Student: An isoleucine ringed by antibody side chains marks this site on the carrier domain of nonribosomal peptide synthetase atnA, from Emericella nidulans.

The target is: VPGSEAEKVIQGAVSKVLNIPAEKIALNRSFISLGGDSITAIKLMNQLRDAGVNFSIKELLRAGSIGELAGRVTSIS

The starting antibody Fv is: VH: QVQLVQSGAEVKKPGSSVKVSCKASGYTFPGIYISWVRQAPGQGLEYLGYINLSRGNTNYNEKFKGRVTITADKSTSTAYMELSSLRSEDTAVYYCARSIFTIDTPDPFDVWGQGTMVTVSS VL: DVVMTQSPLSLPVTLGQPASISCRSSQSLLASYFGTLLNWFQQRPGQSPRRLIYKVSDRSSGVPDRFSGSGSGTDFTLKISRVEAEDVGVYYCMQATDLPFTFGQGTKLEIK

In silico complex, binder last:
Amino acid sequence: VPGSEAEKVIQGAVSKVLNIPAEKIALNRSFISLGGDSITAIKLMNQLRDAGVNFSIKELLRAGSIGELAGRVTSIS
Amino acid sequence: QVQLVQSGAEVKKPGSSVKVSCKASGYTFPGIYISWVRQAPGQGLEYLGYINLSRGNTNYNEKFKGRVTITADKSTSTAYMELSSLRSEDTAVYYCARSIFTIDTPDPFDVWGQGTMVTVSS
Amino acid sequence: DVVMTQSPLSLPVTLGQPASISCRSSQSLLASYFGTLLNWFQQRPGQSPRRLIYKVSDRSSGVPDRFSGSGSGTDFTLKISRVEAEDVGVYYCMQATDLPFTFGQGTKLEIK
């Protein structure tokens, strides 16, 4: 899966979950630094799964950046 | 034991604002969230939003977008909920409730405050 | 929003008899990491809500074992094996799997 597609899917999901315009979600920011928390991580995980992207809560909360998460994506279905 | 103590009852006129406080006794750690829930007389429970008490990040029910503001003072372990542009249908008991959400432990709404009656009348 | 639907809304019960309250969600509450975040609360007359059950079936500390929860996906049940006078009140289910958190309408349990 192209990295830019994974980046857009994750940015879109984070945008919806945190109510931040997608264009303001820098790839070098972590979910936590953007205002994410354990509760919103549940919603993010569910929205990503619905888009074919699977991460655990631990991965979402511990990743140092959105770009790091995007780099782990092996497929989008 | 952990307790949530809320501020006292309020009577407000339509169009004004109300700010209810919720003090968490005991201790604070990064997994503590304070949620706000209201209950109109004879009605059920309705979620308004939450705040992470230590970090200050919030989430709001879109139904109340623009009217509800939730804040915290972590030095006093106190959360606040402000509801603006009050209408008579905002008459309700407003509760705060604690959740603990860590990476490994979801523990939603395990402790509730005593409730604060807010009456909106002309 | 996830709609939570309880039945019955009014539940008269004879002391010592079992009671059962149903809660159904408009979408699956299955969550792969934390399990299903379906909760039950009791509100006695004039009191704040008190959590009875979380994660479908886990009893909160101090909740008698006559209260049990079960279910999966979209269908959930709270059971009281032997109703006592102190059980009078309104019971609410709530999902914490998606935001906003949503409650059922409540079931008023009364002794007949």

How should I read its variants?

Tutor: Every structure and outcome here is predicted, with no measured binding behind it. Each trial is compared with the reference, the best design so far. Numbering is sequential along each chain. Antibody residues are marked heavy or light, and the rest are the target's.

Student: Does heavy R55Y/I103V with light A96G sacrifice binding strength?

Tutor: Yes, predicted strength drops. In the reference, heavy Arg55 hydrogen-bonds to the backbone of target Ile32 and Gly36, heavy Ile103 rests against Lys58, Leu61 and Arg62, and light Ala96 grazes Ile42. The variant cannot be placed reliably, so the cause is unclear.

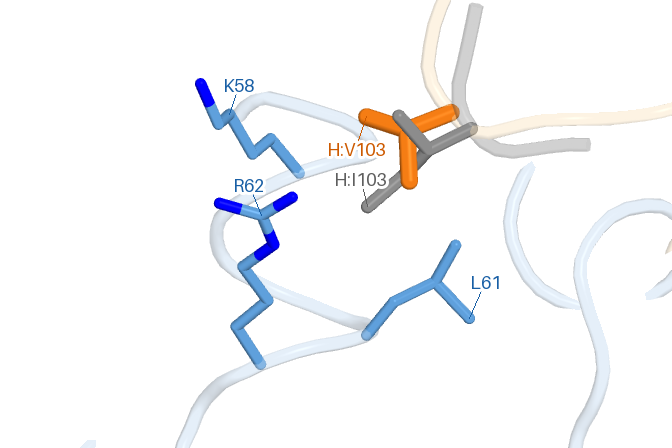
Heavy I103V near target Lys58, Leu61 and Arg62, with the old side chain gray, the new one orange and target residues blue. Throughout, dashed lines are the polar contacts of just the one model drawn; the text follows the consensus of the predictions, so the two can differ.

Student: Briefly, how does light T97N change binding?

Tutor: It leaves predicted binding about as is, and the reference stays. Both residues hydrogen-bond to target Asn46 through their own backbone, which probably makes the side chain secondary.

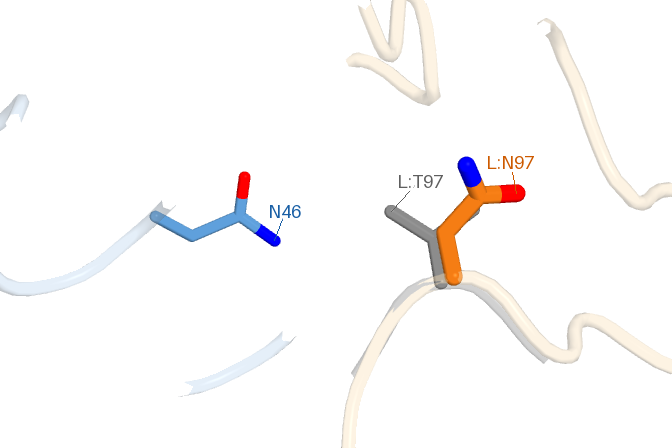
Light T97N beside target Asn46.

Student: Would swapping the reference for light Y33D improve our hit?

Tutor: Yes, a large predicted improvement, making it the new reference. Tyrosine here in CDR-L1 leans on target Ile57. Aspartate lies along Ser56, Ile57 and Lys58 and hydrogen-bonds to the backbone of the latter two, while light Ser32 gains a bond to the Ile57 backbone. A helix begins here, and its exposed NH groups plausibly suit a small, negative acceptor.

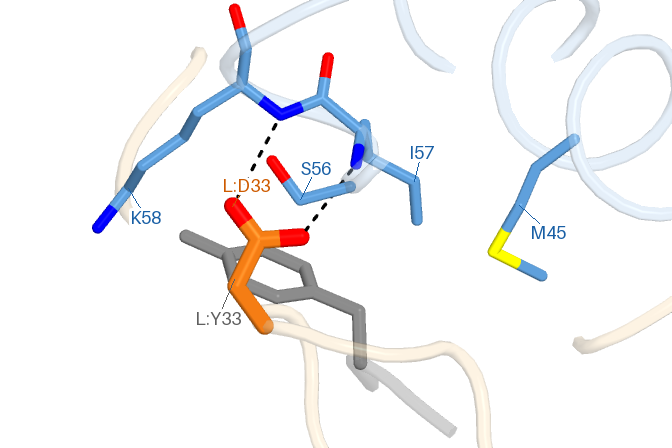
Light Y33D with target Met45, Ser56, Ile57 and Lys58.

Student: Does heavy Y33A cost binding strength?

Tutor: Yes, modelled binding weakens. This CDR-H1 tyrosine covers target Asp37 and Ile39 and hydrogen-bonds to the Ser38 backbone. Alanine, apparently too short to reach, keeps no lasting contact.

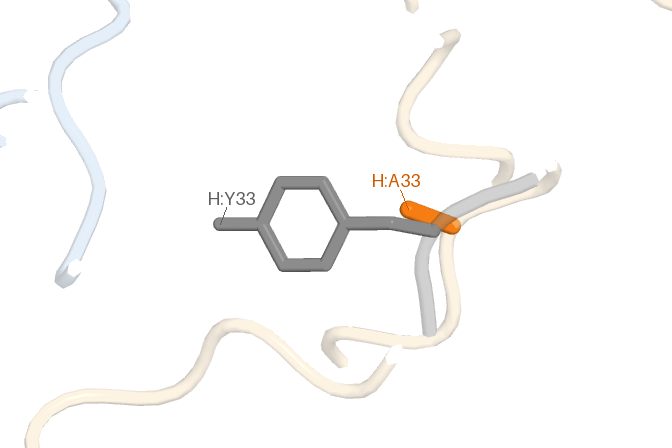
Heavy Y33A, with the old binder laid onto the new pose and no target residue close enough to draw.

Student: What does light D33W do to binding?

Tutor: It erodes predicted binding severely. Tryptophan only brushes target Ser56 and Ile57, and the bonds from light Asp33 and light Ser32 to the target backbone vanish. The bulky ring has no equivalent acceptor to offer.

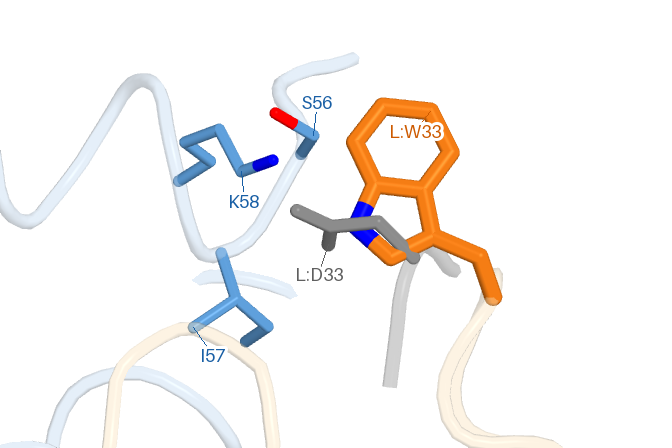
Light D33W near target Ser56, Ile57 and Lys58.

Student: Would heavy I103W give us a better hit?

Tutor: No, the predicted change is lateral. Tryptophan keeps CDR-H3 against target Leu61 and Arg62 but leaves Lys58, which also loses its salt bridge to heavy Asp104. Extra bulk seems to buy nothing.

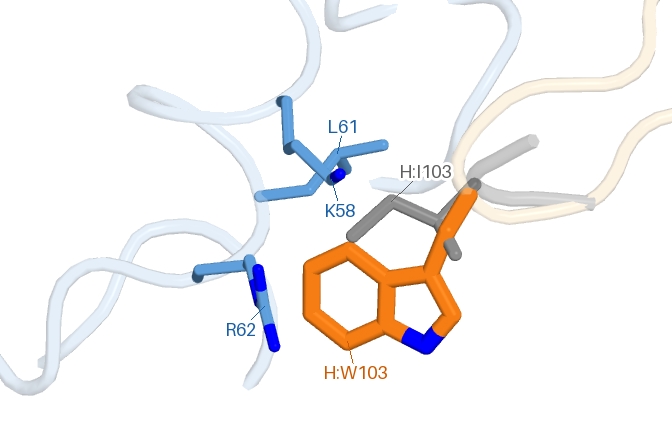
Heavy I103W with target Lys58, Leu61 and Arg62.

Student: Does heavy R55K sacrifice strength?

Tutor: No, computed strength is preserved. Arginine bonds to the backbone of target Ile32 and Gly36, while lysine keeps the Gly36 bond and lies against Gly35. Either long, positive donor appears to suit this loop.

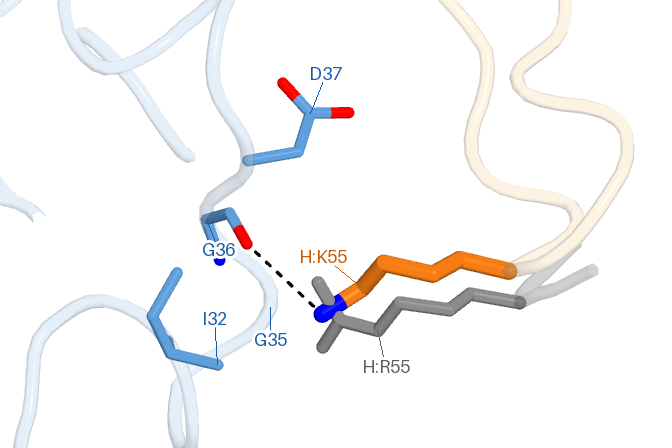
Heavy R55K near target Ile32, Gly35, Gly36 and Asp37.

Student: How does light F34Y affect binding?

Tutor: It boosts predicted binding and joins the reference. Both rings sit against target Ile42 and Ile57, so the contacts do not explain why the added hydroxyl helps.

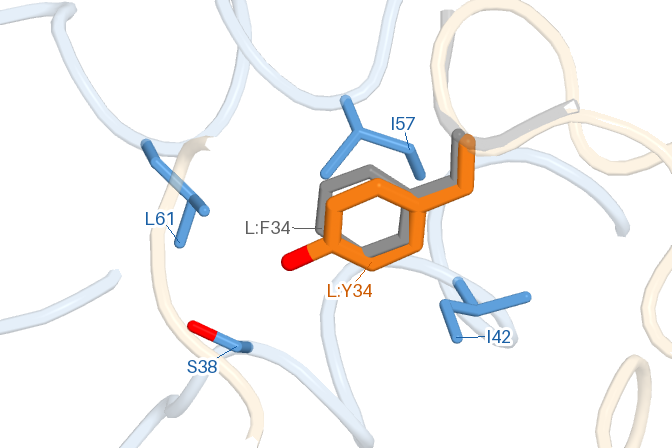
Light F34Y with target Ser38, Ile42, Ile57 and Leu61.

Student: Would heavy T102F/D104E with light L37K improve on the reference?

Tutor: No, it is a large predicted setback. Beforehand, heavy Asp104 forms a salt bridge with target Lys58, while heavy Thr102 skims Ser38 and light Leu37 skims Ile42. No trustworthy arrangement emerges afterward, and no single replacement can be blamed.

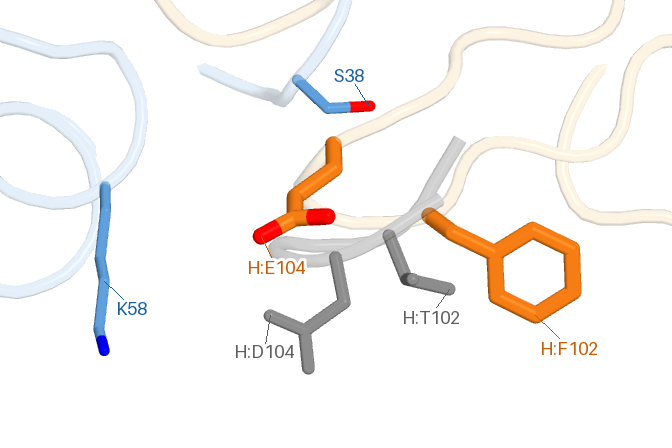
Heavy T102F/D104E near target Ser38 and Lys58.

Student: Does light D33Y give up binding strength?

Tutor: Yes, expected strength falls. In the current reference, aspartate bonds to the backbone of target Ile57 and Lys58 and pairs with the Lys58 charge. Tyrosine only rests on Ser56, which suggests those polar contacts matter.

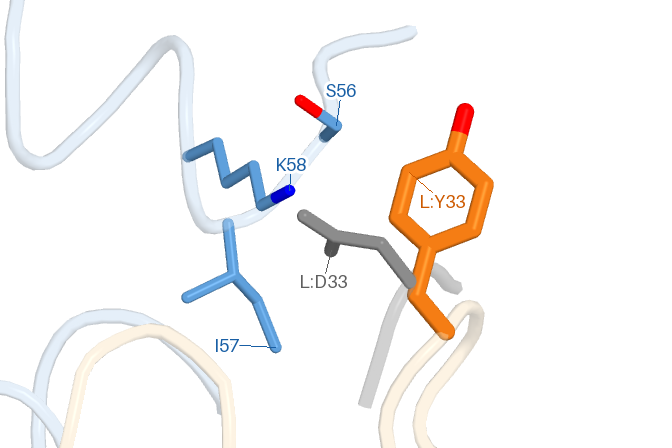
Light D33Y beside target Ser56, Ile57 and Lys58.

Student: Explain how heavy N52G/I103E with light L30V changes binding.

Tutor: Predicted binding stays about level. Heavy Glu103 trades isoleucine's packing for a salt bridge with target Arg62. Heavy Gly52 loses a faint touch on Asp37, and the light Val30 backbone bonds to Arg49, which leucine only grazes. Gains and losses may cancel.

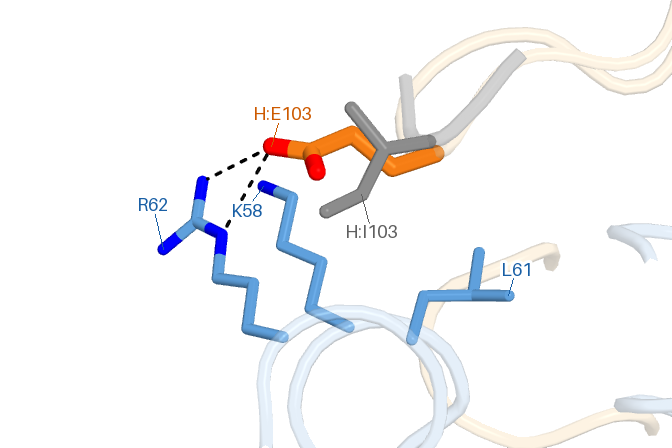
Heavy I103E with target Lys58, Leu61 and Arg62.

Student: Would switching to light A31T/D33H/L99Q improve our hit?

Tutor: No, it is modelled as a sideways move. Light His33 exchanges aspartate's polar bonds for packing against target Met45 and Ile57, and light Thr31 settles against Ile42. Light Gln99 keeps Ile39 but releases Lys43. New hydrogen bonds elsewhere, including light Ser32 to Arg49, may compensate.

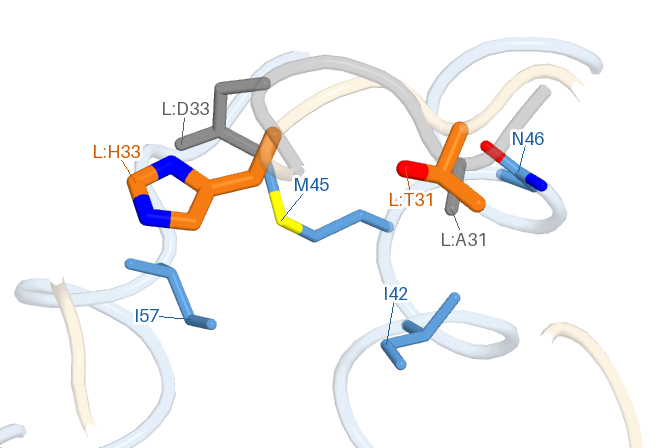
Light A31T/D33H near target Ile42, Met45, Asn46 and Ile57, with the old binder laid onto the new pose.

Student: Does heavy F101V sacrifice binding strength?

Tutor: Yes, predicted strength falls sharply. Phenylalanine spans target Ile39 and Ile42, whereas valine meets Asp37 and Ile39 and misses Ile42. Heavy Tyr50 also loses its hold on Asp37. The ring probably fills a hydrophobic space that valine cannot.

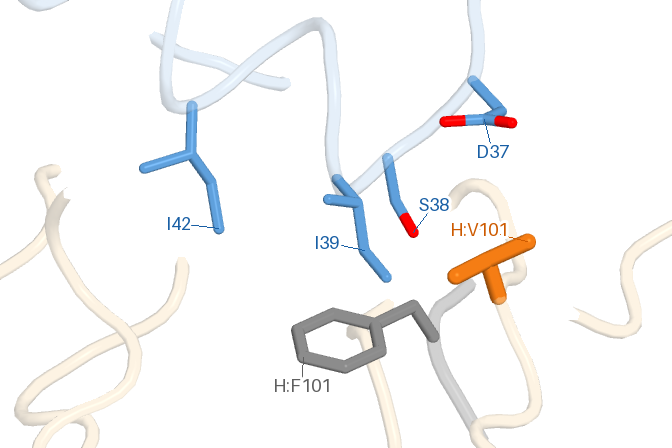
Heavy F101V with target Asp37, Ser38, Ile39 and Ile42.

Student: What happens to binding with heavy R55L and light D33F/T97Y?

Tutor: Computed binding erodes badly. Heavy Leu55 and light Phe33 lose their predecessors' hydrogen bonds to the target backbone, as nonpolar side chains would. Light Tyr97 bonds to Asn46 and Arg49, apparently without making up the difference, though the separate effects are unresolved.

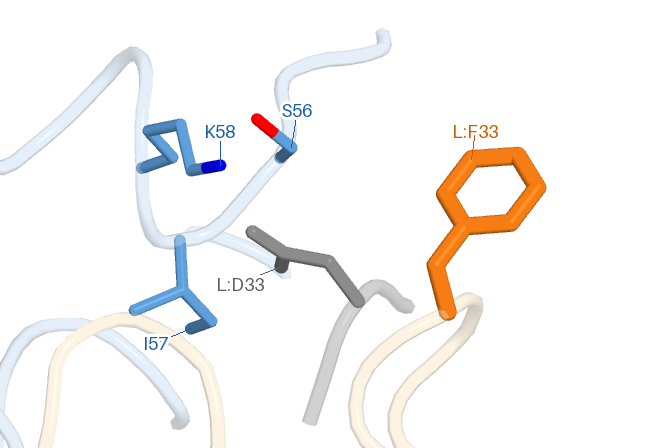
Light D33F near target Ser56, Ile57 and Lys58.

Student: Would heavy N52L/D107N with light S32V be an upgrade?

Tutor: Yes, a predicted improvement, and all three enter the reference. Light Val32 gives up serine's bond to the target Ile57 backbone, nestles against Met45 and Arg49, and bonds to Asn46 through its own backbone. Heavy position 52 still only grazes Asp37, and heavy position 107 still has no steady contact. Valine's packing may help, but no variant isolates it.

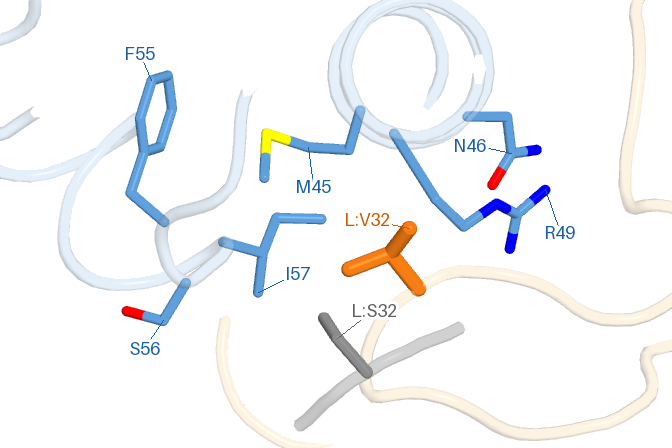
Light S32V with target Met45, Asn46, Arg49 and Ile57.

Student: Does light D33L cost strength?

Tutor: Yes, predicted binding is weaker. Leucine finds target Ala41, Ile42, Met45 and Ile57 but drops aspartate's bond to the Ile57 backbone. That hydrophobic contact seems an insufficient substitute.

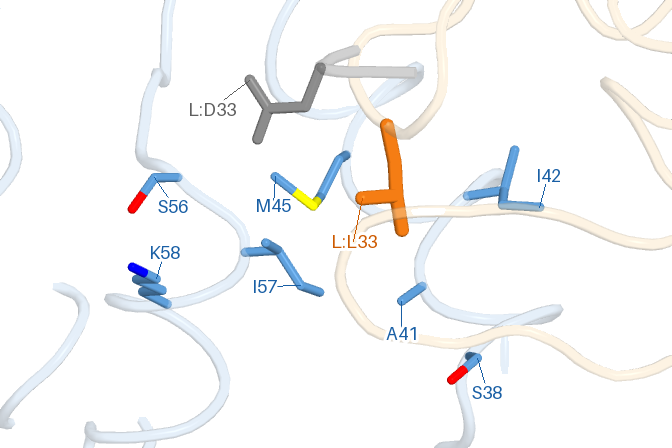
Light D33L among target Ala41, Ile42, Met45 and Ile57.

Student: How does light Y34D/L37K/L99Y alter binding?

Tutor: It greatly erodes modelled binding. Light Asp34 keeps target Ile57 but loses Ile42, light Lys37 only skims Ile57, and light Tyr99 keeps Ile39 but loses Lys43. Putting charges beside a hydrophobic patch is one plausible cause.

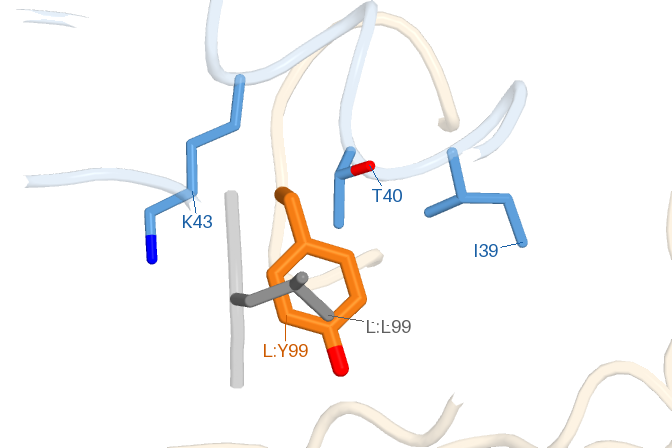
Light L99Y near target Ile39, Thr40 and Lys43.

Student: Would swapping in light V32N improve our hit?

Tutor: No, it is a lateral change in the predictions. Asparagine stays against target Met45 and replaces valine's other contacts with hydrogen bonds to Arg49 and the Phe55 backbone. This spot appears to accept either chemistry.

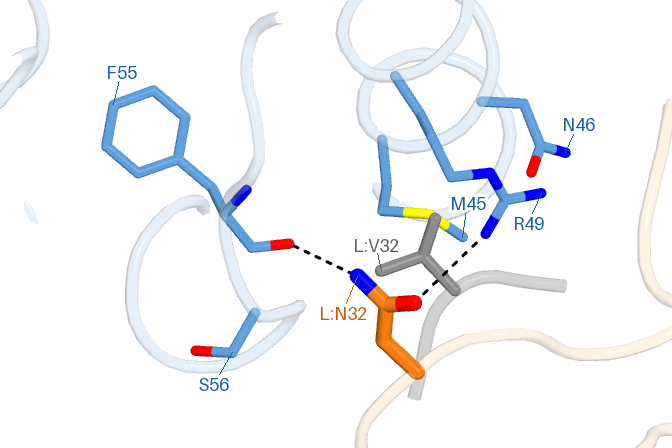
Light V32N with target Met45, Asn46, Arg49 and Phe55.

Student: Which design ranks highest overall?

Tutor: The one carrying heavy N52L/D107N and light S32V/Y33D/F34Y. It is predicted to bind far better than the start, with a confidently modelled interface.

Its sequence is: VH: QVQLVQSGAEVKKPGSSVKVSCKASGYTFPGIYISWVRQAPGQGLEYLGYILLSRGNTNYNEKFKGRVTITADKSTSTAYMELSSLRSEDTAVYYCARSIFTIDTPNPFDVWGQGTMVTVSS VL: DVVMTQSPLSLPVTLGQPASISCRSSQSLLAVDYGTLLNWFQQRPGQSPRRLIYKVSDRSSGVPDRFSGSGSGTDFTLKISRVEAEDVGVYYCMQATDLPFTFGQGTKLEIK

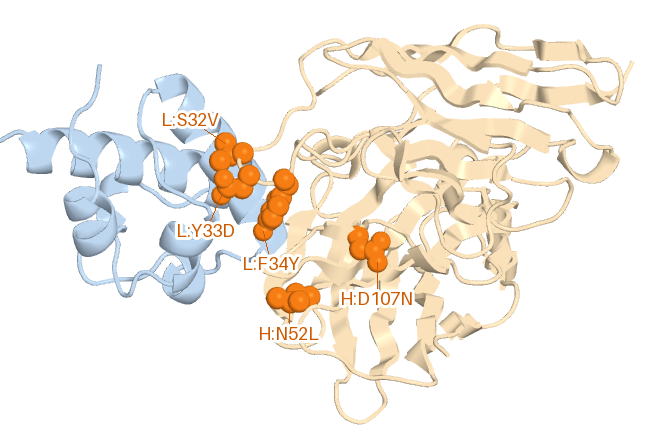
The whole final complex, with the target pale blue, the binder pale orange and side chains that differ from the start as orange spheres.

Student: So what does this target want from a binder?

Tutor: The predictions favor aromatic and hydrophobic cover over target Ile39 and Ile42, supplied by heavy Tyr33, heavy Tyr50, heavy Phe101, light Leu99 and light Phe101. At light position 34, which bridges Ile42 and Ile57, they prefer tyrosine to phenylalanine.

Around that core they favor well-placed polar groups, above all light Asp33 at the helix beginning with target Ile57. The heavy tyrosines hydrogen-bond to Asp37, and light Asp98 pairs with Lys43. There is more latitude at the edges, where heavy Lys55, heavy Trp103, light Asn32 and light Asn97 are each tolerated.

They disfavor shrinking heavy Tyr33 or heavy Phe101, and replacing light Asp33 with leucine, tyrosine or tryptophan. Histidine there holds level, but is seen only alongside other replacements. New charges beside target Ile42 also look best avoided, though that evidence comes only from combined replacements.